User: How does this minibinder sit on its target, the catalytic subunit of a bacterial molybdopterin synthase?

Target: MAYMDLIEFAARLREKAGSDTGMILIHNGIVRNSSRDGRPVKSIEVKVDRGKLSRVLTDARKLTGITAAEAEIQEGRLGVGEDIMLLGIAGSTREHVITALASTLDRIKKEVTRKQEFSN

Starting design: MEKWRVNFVKVDDSIYIFLERGPLPPQGVPKSFFQSSDDIEILESKLVPKEELDDVLREFQKLR

Predicted complex (target, then binder):
């Protein structure tokens, strides 16, 4: 199974965020065994637009109260239970960090990644 | 000593890790952020010194 290094990712995020950070929130996306409409999933294929990812993260860093934003996204064929991505947001307040992560994650799913699910 | 609250929360098939400067009581996931999700579970909540954050994350990652 492919697992991303959470400790290394969090350390890098903390270093970029600096000592004034009040909160860090990390989303860890994992391959699930069913699609959004309930059909079985055995694996997915992920493609990542790295240029758009850079732009999305740059925009995230400009959001109110945000001091760092980082992401690592796996490309290629991933099986159930494997890590798809880590997305980390650091900032001054809980509300700002949660809002920024939700909007940034939505943008990543809509603009950055393309996923194809395989049921067999 | 600077304390941090660490929450590990499962939302559907994703994991969210909250690291918040404290001291803070255990805090739940905001309903507005996850209100469309049916499966929210707090896996673990710890209040630890800042220098122990890497160890807490390492222990959690070992249990996956």
């Amino acid at each position: 199974m492919a697992y991303m290094d959470l400790i290394e990712f969090a350390a890098r995020l903390r270093e970029k965020a600096g000592s004034d950070t009040g909160m860090i929130l990390i989303h860890n996306g994992i391959v699930r065994n069913s699609s959004r409409d309930g059909r079985p999933v055995k694996s997915i294929e992920v493609k990542v637009d790295r240029g758009k990812l850079s732009r999305v993260l740059t925009d995230a860093r400009k959001l109110t109260g945000i001091t760092a934003a980082e992401a690592e996204i796996q490309e290629g064929r991933l099986g159930v239970g494997e890590d798809i991505m880590l997305l980390g947001i650091a900032g001054s307040t809980r509300e700002h960090v949660i809002t920024a992560l939700a909007s940034t994650l939505d943008r990543i799913k809509k603009e950055v990644t393309r996923k194809q699910e395989f049921s067999n | 000593m600077e304390k941090w609250r660490v929450n590990f929360v499962k939302v559907d098939d994703s994991i969210y890790i909250f690291l918040e400067r404290g001291p803070l009581p255990p805090q739940g996931v905001p309903k507005s952020f996850f209100q469309s999700s049916d499966d929210i579970e707090i896996l673990e909540s710890k209040l630890v010194p800042k220098e122990e954050l890497d160890d807490v994350l390492r222990e959690f990652q070992k249990l996956r």

Expert: Every structure and binding outcome here is computed, not measured. The binder's second strand, I15 to R21, pairs through backbone hydrogen bonds with target G22 to N28. Its second helix lies against target L6 and I7, while binder P30 and F33 cover target I98. Binder E20, D54 and R64 form salt bridges with target R94, R14 and D83, respectively.

User: Taking this as the parent sequence, what do the binder mutations V29P and Q61E do?

Expert: Predicted binding is about the same. Position 29 still only grazes target R94. E61 keeps a hydrogen bond to the target backbone at L6, loses the one at M4 and sits near the like-charged target D5, apparently at little net cost.

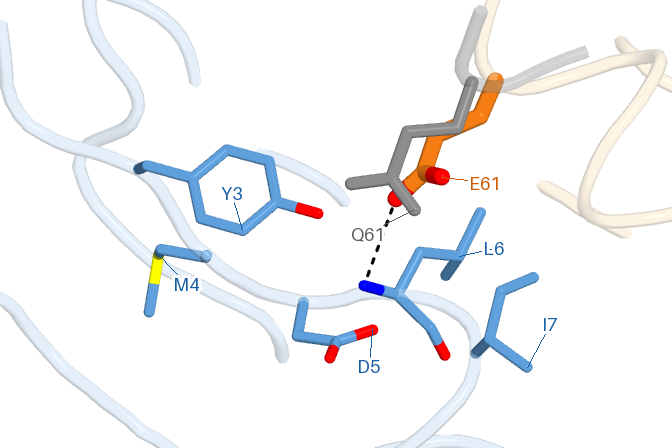
Q61E beside target Y3 to I7, with the old side chain gray, the new one orange and target residues blue. These views use one predicted model apiece and draw its polar contacts as dashes; only those that persist from model to model count as bonds in the text.

User: What about L19Y with L53A?

Expert: This variant is predicted to bind far more weakly. Y19 keeps its contacts with target I24 and reaches target R14, which position 53 stops brushing. Tyrosine may be too bulky here, though its effect is not isolated.

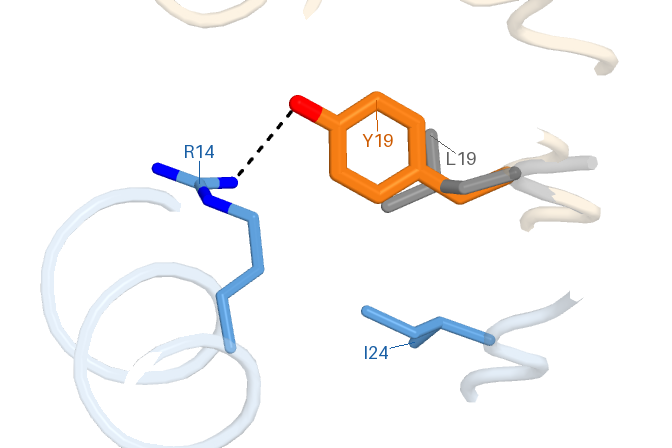
L19Y with target R14 and I24.

User: And W4Y, E20I, P30S and R64W?

Expert: Predicted binding is much worse. The salt bridges to target R94 and D83 disappear, and positions 4 and 30 let go of target G22 and I98. Losing two charge pairs is a plausible cause.

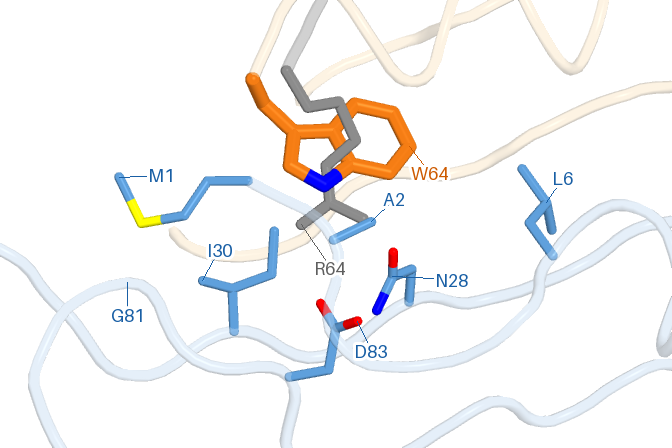
R64W near target N28, I30 and D83.

User: How do I15Y, L19I, Q27Y and R64G fare?

Expert: The design is predicted to bind worse. Y15 gains packing against target I30, and I19 still meets target I24. That seems not to repay Y27 losing target R94 and G64 losing target Y3, N28 and D83.

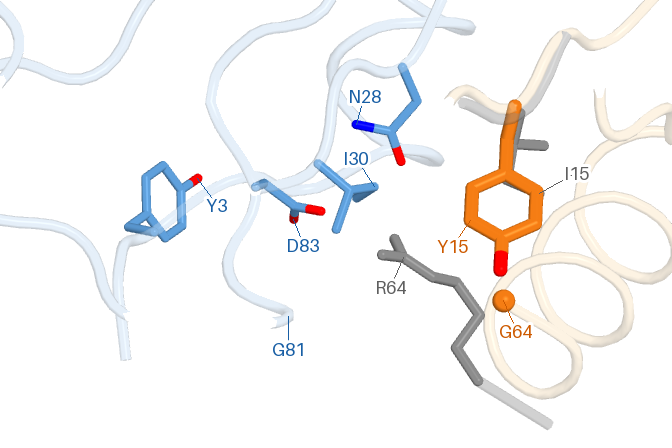
I15Y and R64G with target Y3, N28, I30 and D83.

User: What happens with F18E, L19M, V29L and P30G?

Expert: Predicted binding hardly changes. E18 trades packing on target L25 and I98 for a salt bridge with target R94, which may compensate. Flexible M19 preserves the contacts with target I24, L29 stays peripheral, and G30 leaves target I98.

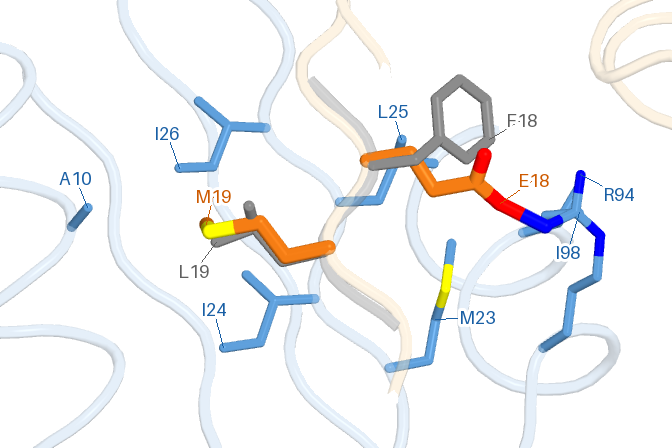
F18E and L19M among target M23, I24, L25, R94 and I98.

User: And Y16W, E20L, R21T and L53W?

Expert: That combination is predicted to bind far worse. The tryptophans add packing, including on target L105 and I24. However, L20 cannot form a salt bridge with target R94, and T21 loses arginine's hydrogen bonds to the backbone of target S19 and T21. Extra nonpolar contact apparently cannot offset the other changes.

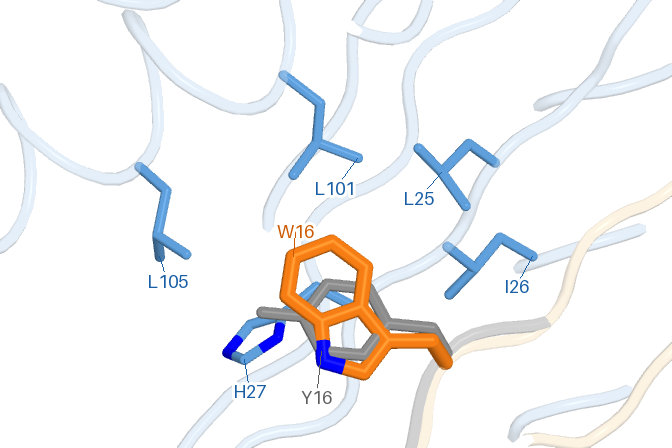
Y16W with target L25, H27, L101 and L105.

User: What about K10R, R21K, V29P and F33W?

Expert: This variant is predicted to bind more tightly and becomes the parent sequence. R10 has no stable target contact, P29 grazes target R94, and W33 rests on target I98 as phenylalanine does. K21 stays paired with target G22 but loses the bonds to target S19 and T21. These contacts do not explain the gain.

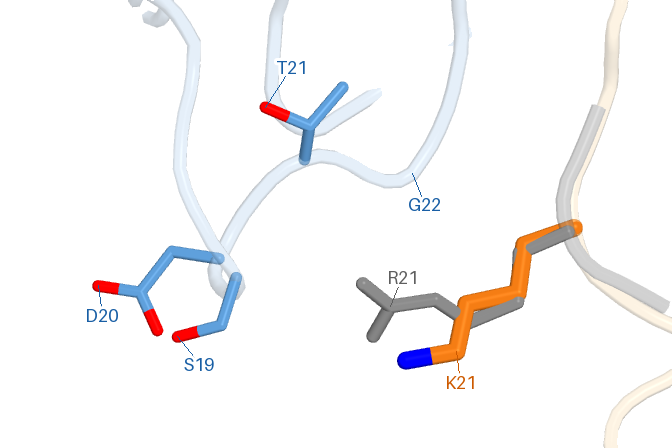
R21K beside target S19 to G22.

User: What do I17H and L53I do on that background?

Expert: The design is predicted to bind better, so both join the parent sequence. H17 keeps its packing on target L6 and backbone bond to target I26, but no longer packs against the latter, while I53 eases away from target R14. Binder I15, L57 and R64 gain packing on target I30, I7 and Y3, respectively, so the benefit may be indirect, although other packing is lost.

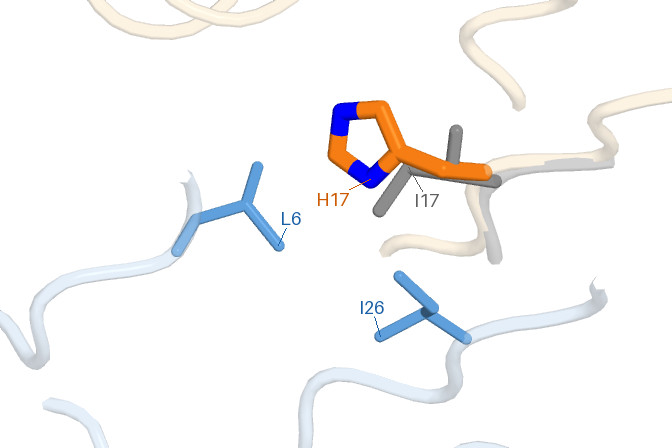
I17H with target L6 and I26.

User: And G28Y with R58I?

Expert: Predicted binding is weaker. Y28 retains the backbone hydrogen bond to target R94, and I58 still touches target I7. Binder L57 loses target L6, but the cause is unclear.

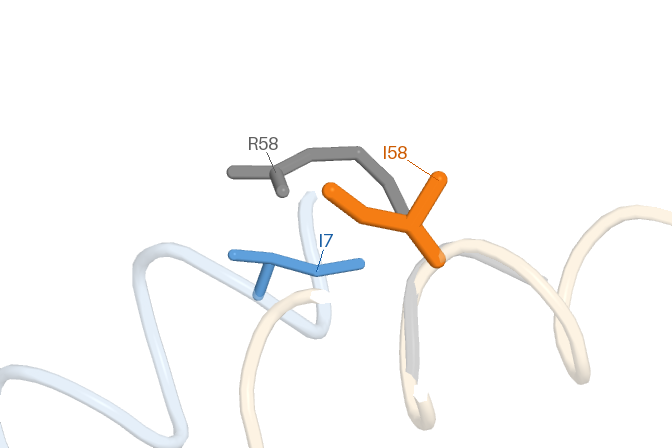
R58I beside target I7.

User: How about S14D and K50P?

Expert: The variant is predicted to bind about as well as the parent sequence, which stays unchanged. D14 packs against target H27 and bonds to the backbone of target I30, while the P50 backbone bonds to target R14. Added contacts need not bring an advantage.

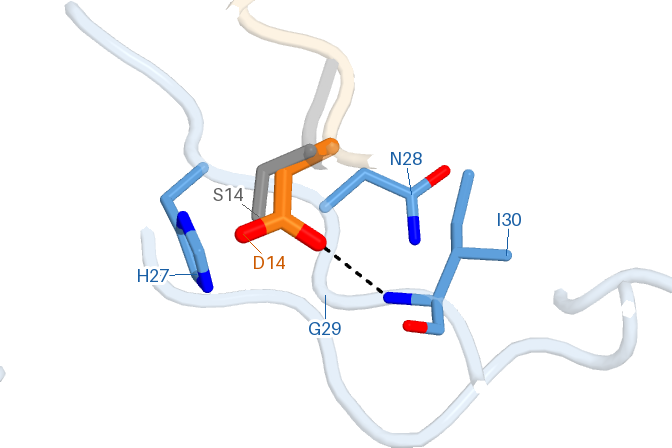
S14D along target H27 to I30.

User: What comes of I15L, P29S, D54E and L57S?

Expert: The result is predicted to bind much more weakly. L15 loses target I30, S57 loses target L6, and S29 leaves the interface. E54 keeps its charge but not the salt bridge to target R14, suggesting that side-chain length matters too.

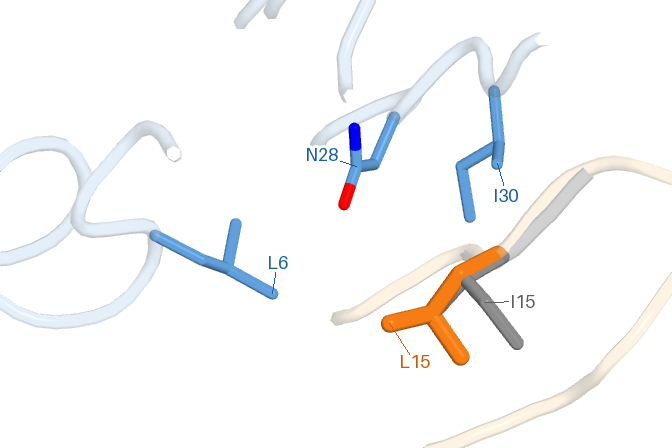
I15L with target L6, N28 and I30.

User: And D13S, F18Q, L19A and E20I?

Expert: Predicted binding is far worse. S13 adds a bond to the backbone of target I30, and Q18 retains its neighbours. The likelier problems are that A19 no longer packs against target I24 and that I20 touches target R94 without pairing with its charge.

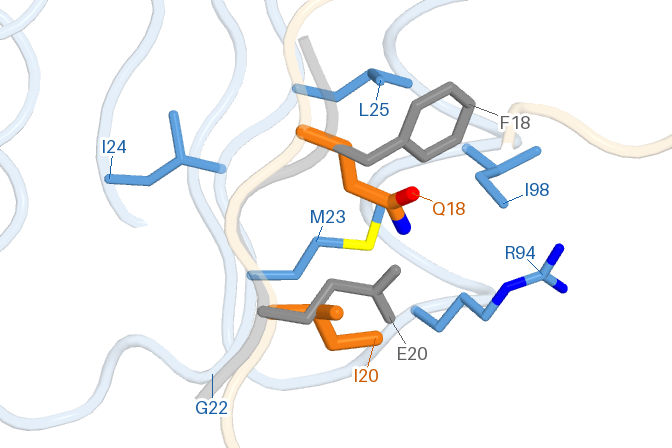
F18Q and E20I with target M23, L25 and R94.

User: What about L19F, P29K, L57M and R58V?

Expert: This design is predicted to bind far more weakly. F19 adds target I26, M57 adds target A10, and V58 keeps target I7. Meanwhile, the binder loop around K29 loses target R94 and I98. Larger side chains may shift the fit, or the loop mutation may disturb it.

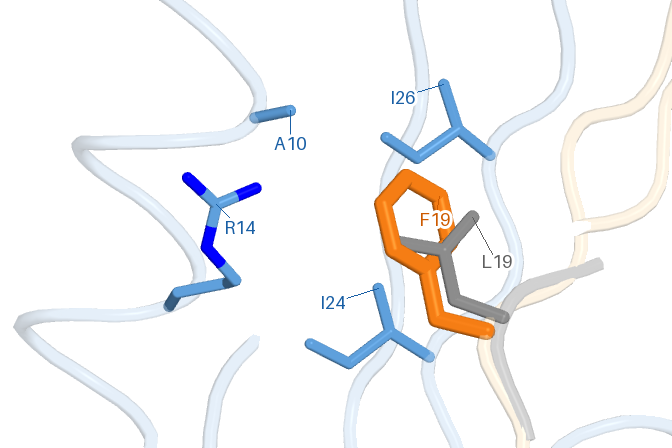
L19F among target A10, R14, I24 and I26.

User: How do I15A, Q27I, I53L and D54G turn out?

Expert: Much weaker binding is predicted. I27 and L53 pack against target R94 and R14, respectively, but A15 loses target I30 and G54 gives up the salt bridge to target R14 and most contact with target I7. Those losses probably dominate.

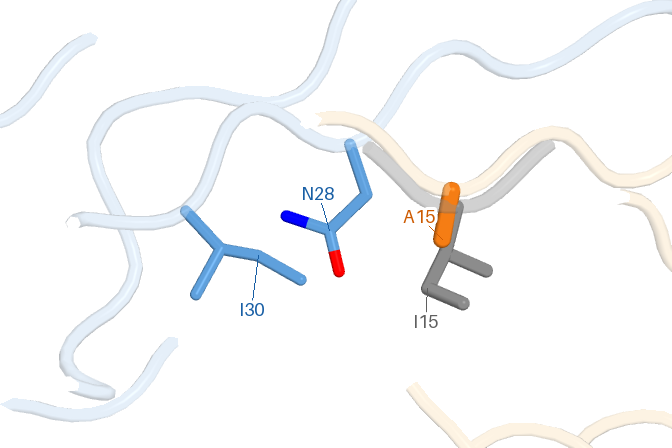
I15A beside target N28 and I30.

User: And F18I with L19N?

Expert: This variant is predicted to bind worse. I18 loses target M23, and polar N19 keeps only the backbone bond to target I24. The paired strands seem to benefit from nonpolar packing as well as hydrogen bonds.

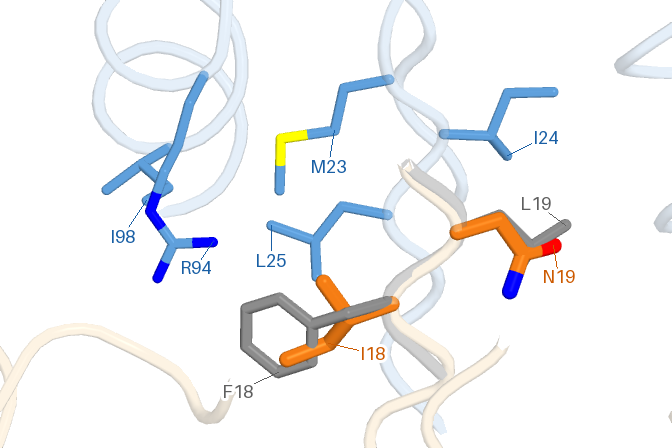
F18I and L19N with target M23, I24 and L25.

User: What do H17V and W33F do?

Expert: Predicted binding weakens. V17 makes the same contacts as histidine, and F33 even adds target L101 and A102. The cost may lie elsewhere, as binder I15 and L57 lose packing and R64 loses its hydrogen bond to target N28.

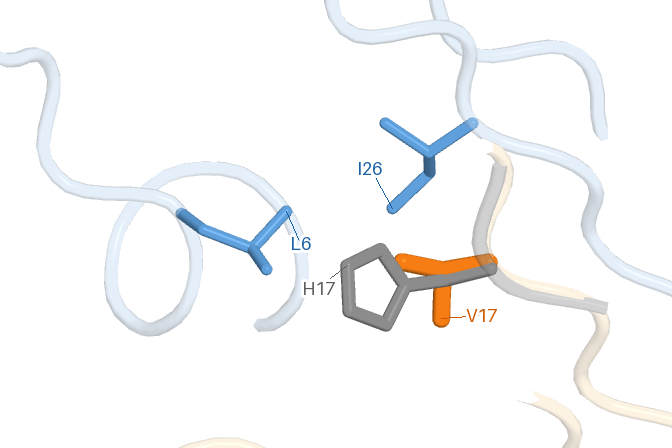
H17V with target L6 and I26.

User: What if H17V comes with P30V, D39G and D54S?

Expert: That design is also predicted to bind more weakly. V17 keeps its contacts and position 39 stays off the target, but V30 loses target I98 and S54 loses the salt bridge to target R14. Valine at 17 is a shared suspect, though neither variant isolates it.

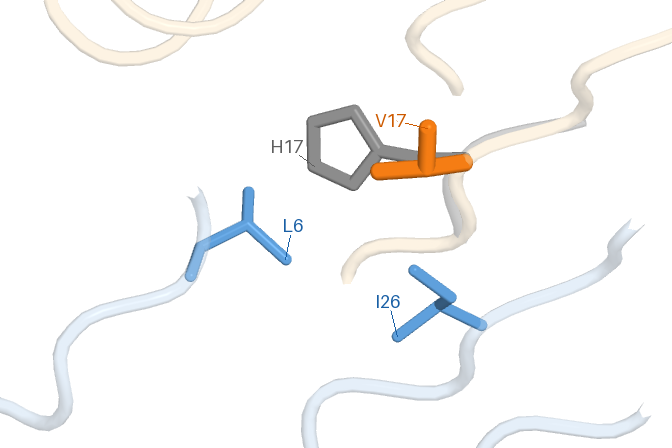
H17V in this variant, beside target L6 and I26.

User: How about Y16M and R64Y?

Expert: The variant is predicted to bind far worse. M16 loses packing on target L25 and the hydrogen bond to target H27. Y64 still reaches target N28 and I30, but not target Y3, G81 or D83. Tyrosine's hydroxyl at 16 and arginine's charge at 64 may both matter.

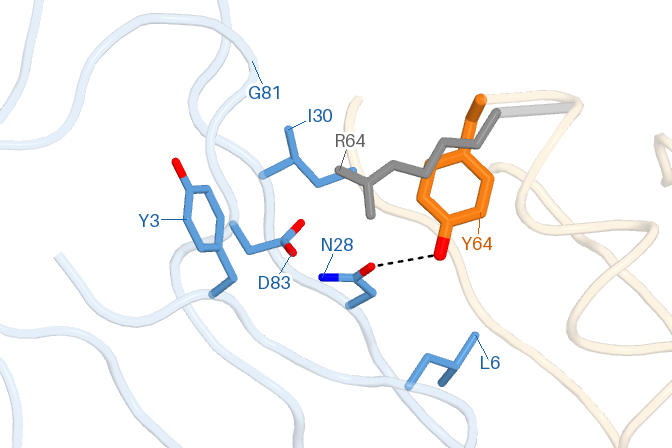
R64Y among target Y3, N28, I30, G81 and D83.

User: And I15M with E20V?

Expert: Predicted binding is worse. M15 keeps its backbone bond but loses target I30, while V20 keeps target M23 but loses the salt bridge to target R94. Either loss could contribute.

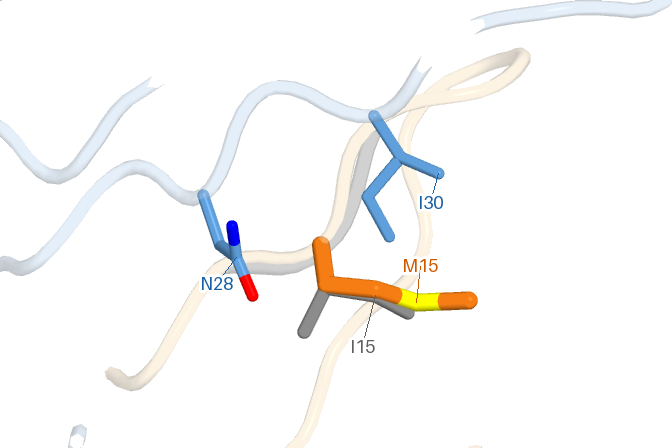
I15M with target N28 and I30.

User: Which design comes out best overall?

Expert: The one carrying K10R, I17H, R21K, V29P, F33W and L53I. It is predicted to bind better than the start, with a confidently modelled interface.

Final design: MEKWRVNFVRVDDSIYHFLEKGPLPPQGPPKSWFQSSDDIEILESKLVPKEEIDDVLREFQKLR

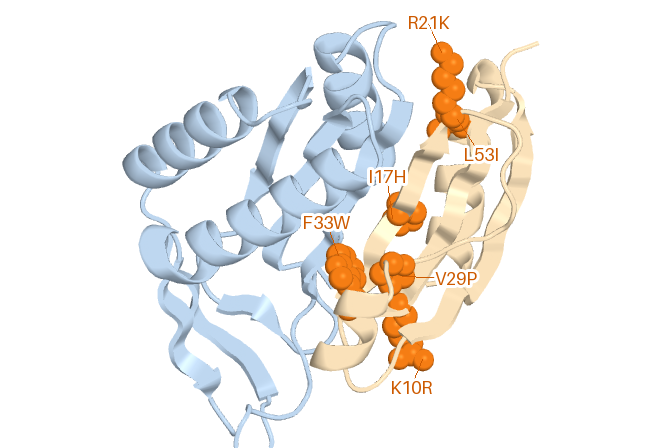
The final complex, with the target pale blue, the binder pale orange and side chains that differ from the start as orange spheres.

User: What does this target want from a binder?

Expert: The predictions favor a strand paired with target G22 to N28 and supported by matching charges: binder E20 for target R94, binder D54 for target R14, and binder R64 for target D83. Every variant replacing one of these is predicted to bind worse, though always with other mutations present.

Along the binder strand, they favor isoleucine at 15 against target I30, tyrosine at 16 against target L25 and H27, and leucine or methionine at 19 against target I24. Binder L57 supplies nonpolar packing on target L6 and I7. Binder H17 and I53 are favored as a pair, and R10, K21, P29 and W33 as a group, without individual credit.

The predictions argue against trading the salt bridges for hydrophobic bulk, and against aromatic, very small or polar side chains at binder position 19.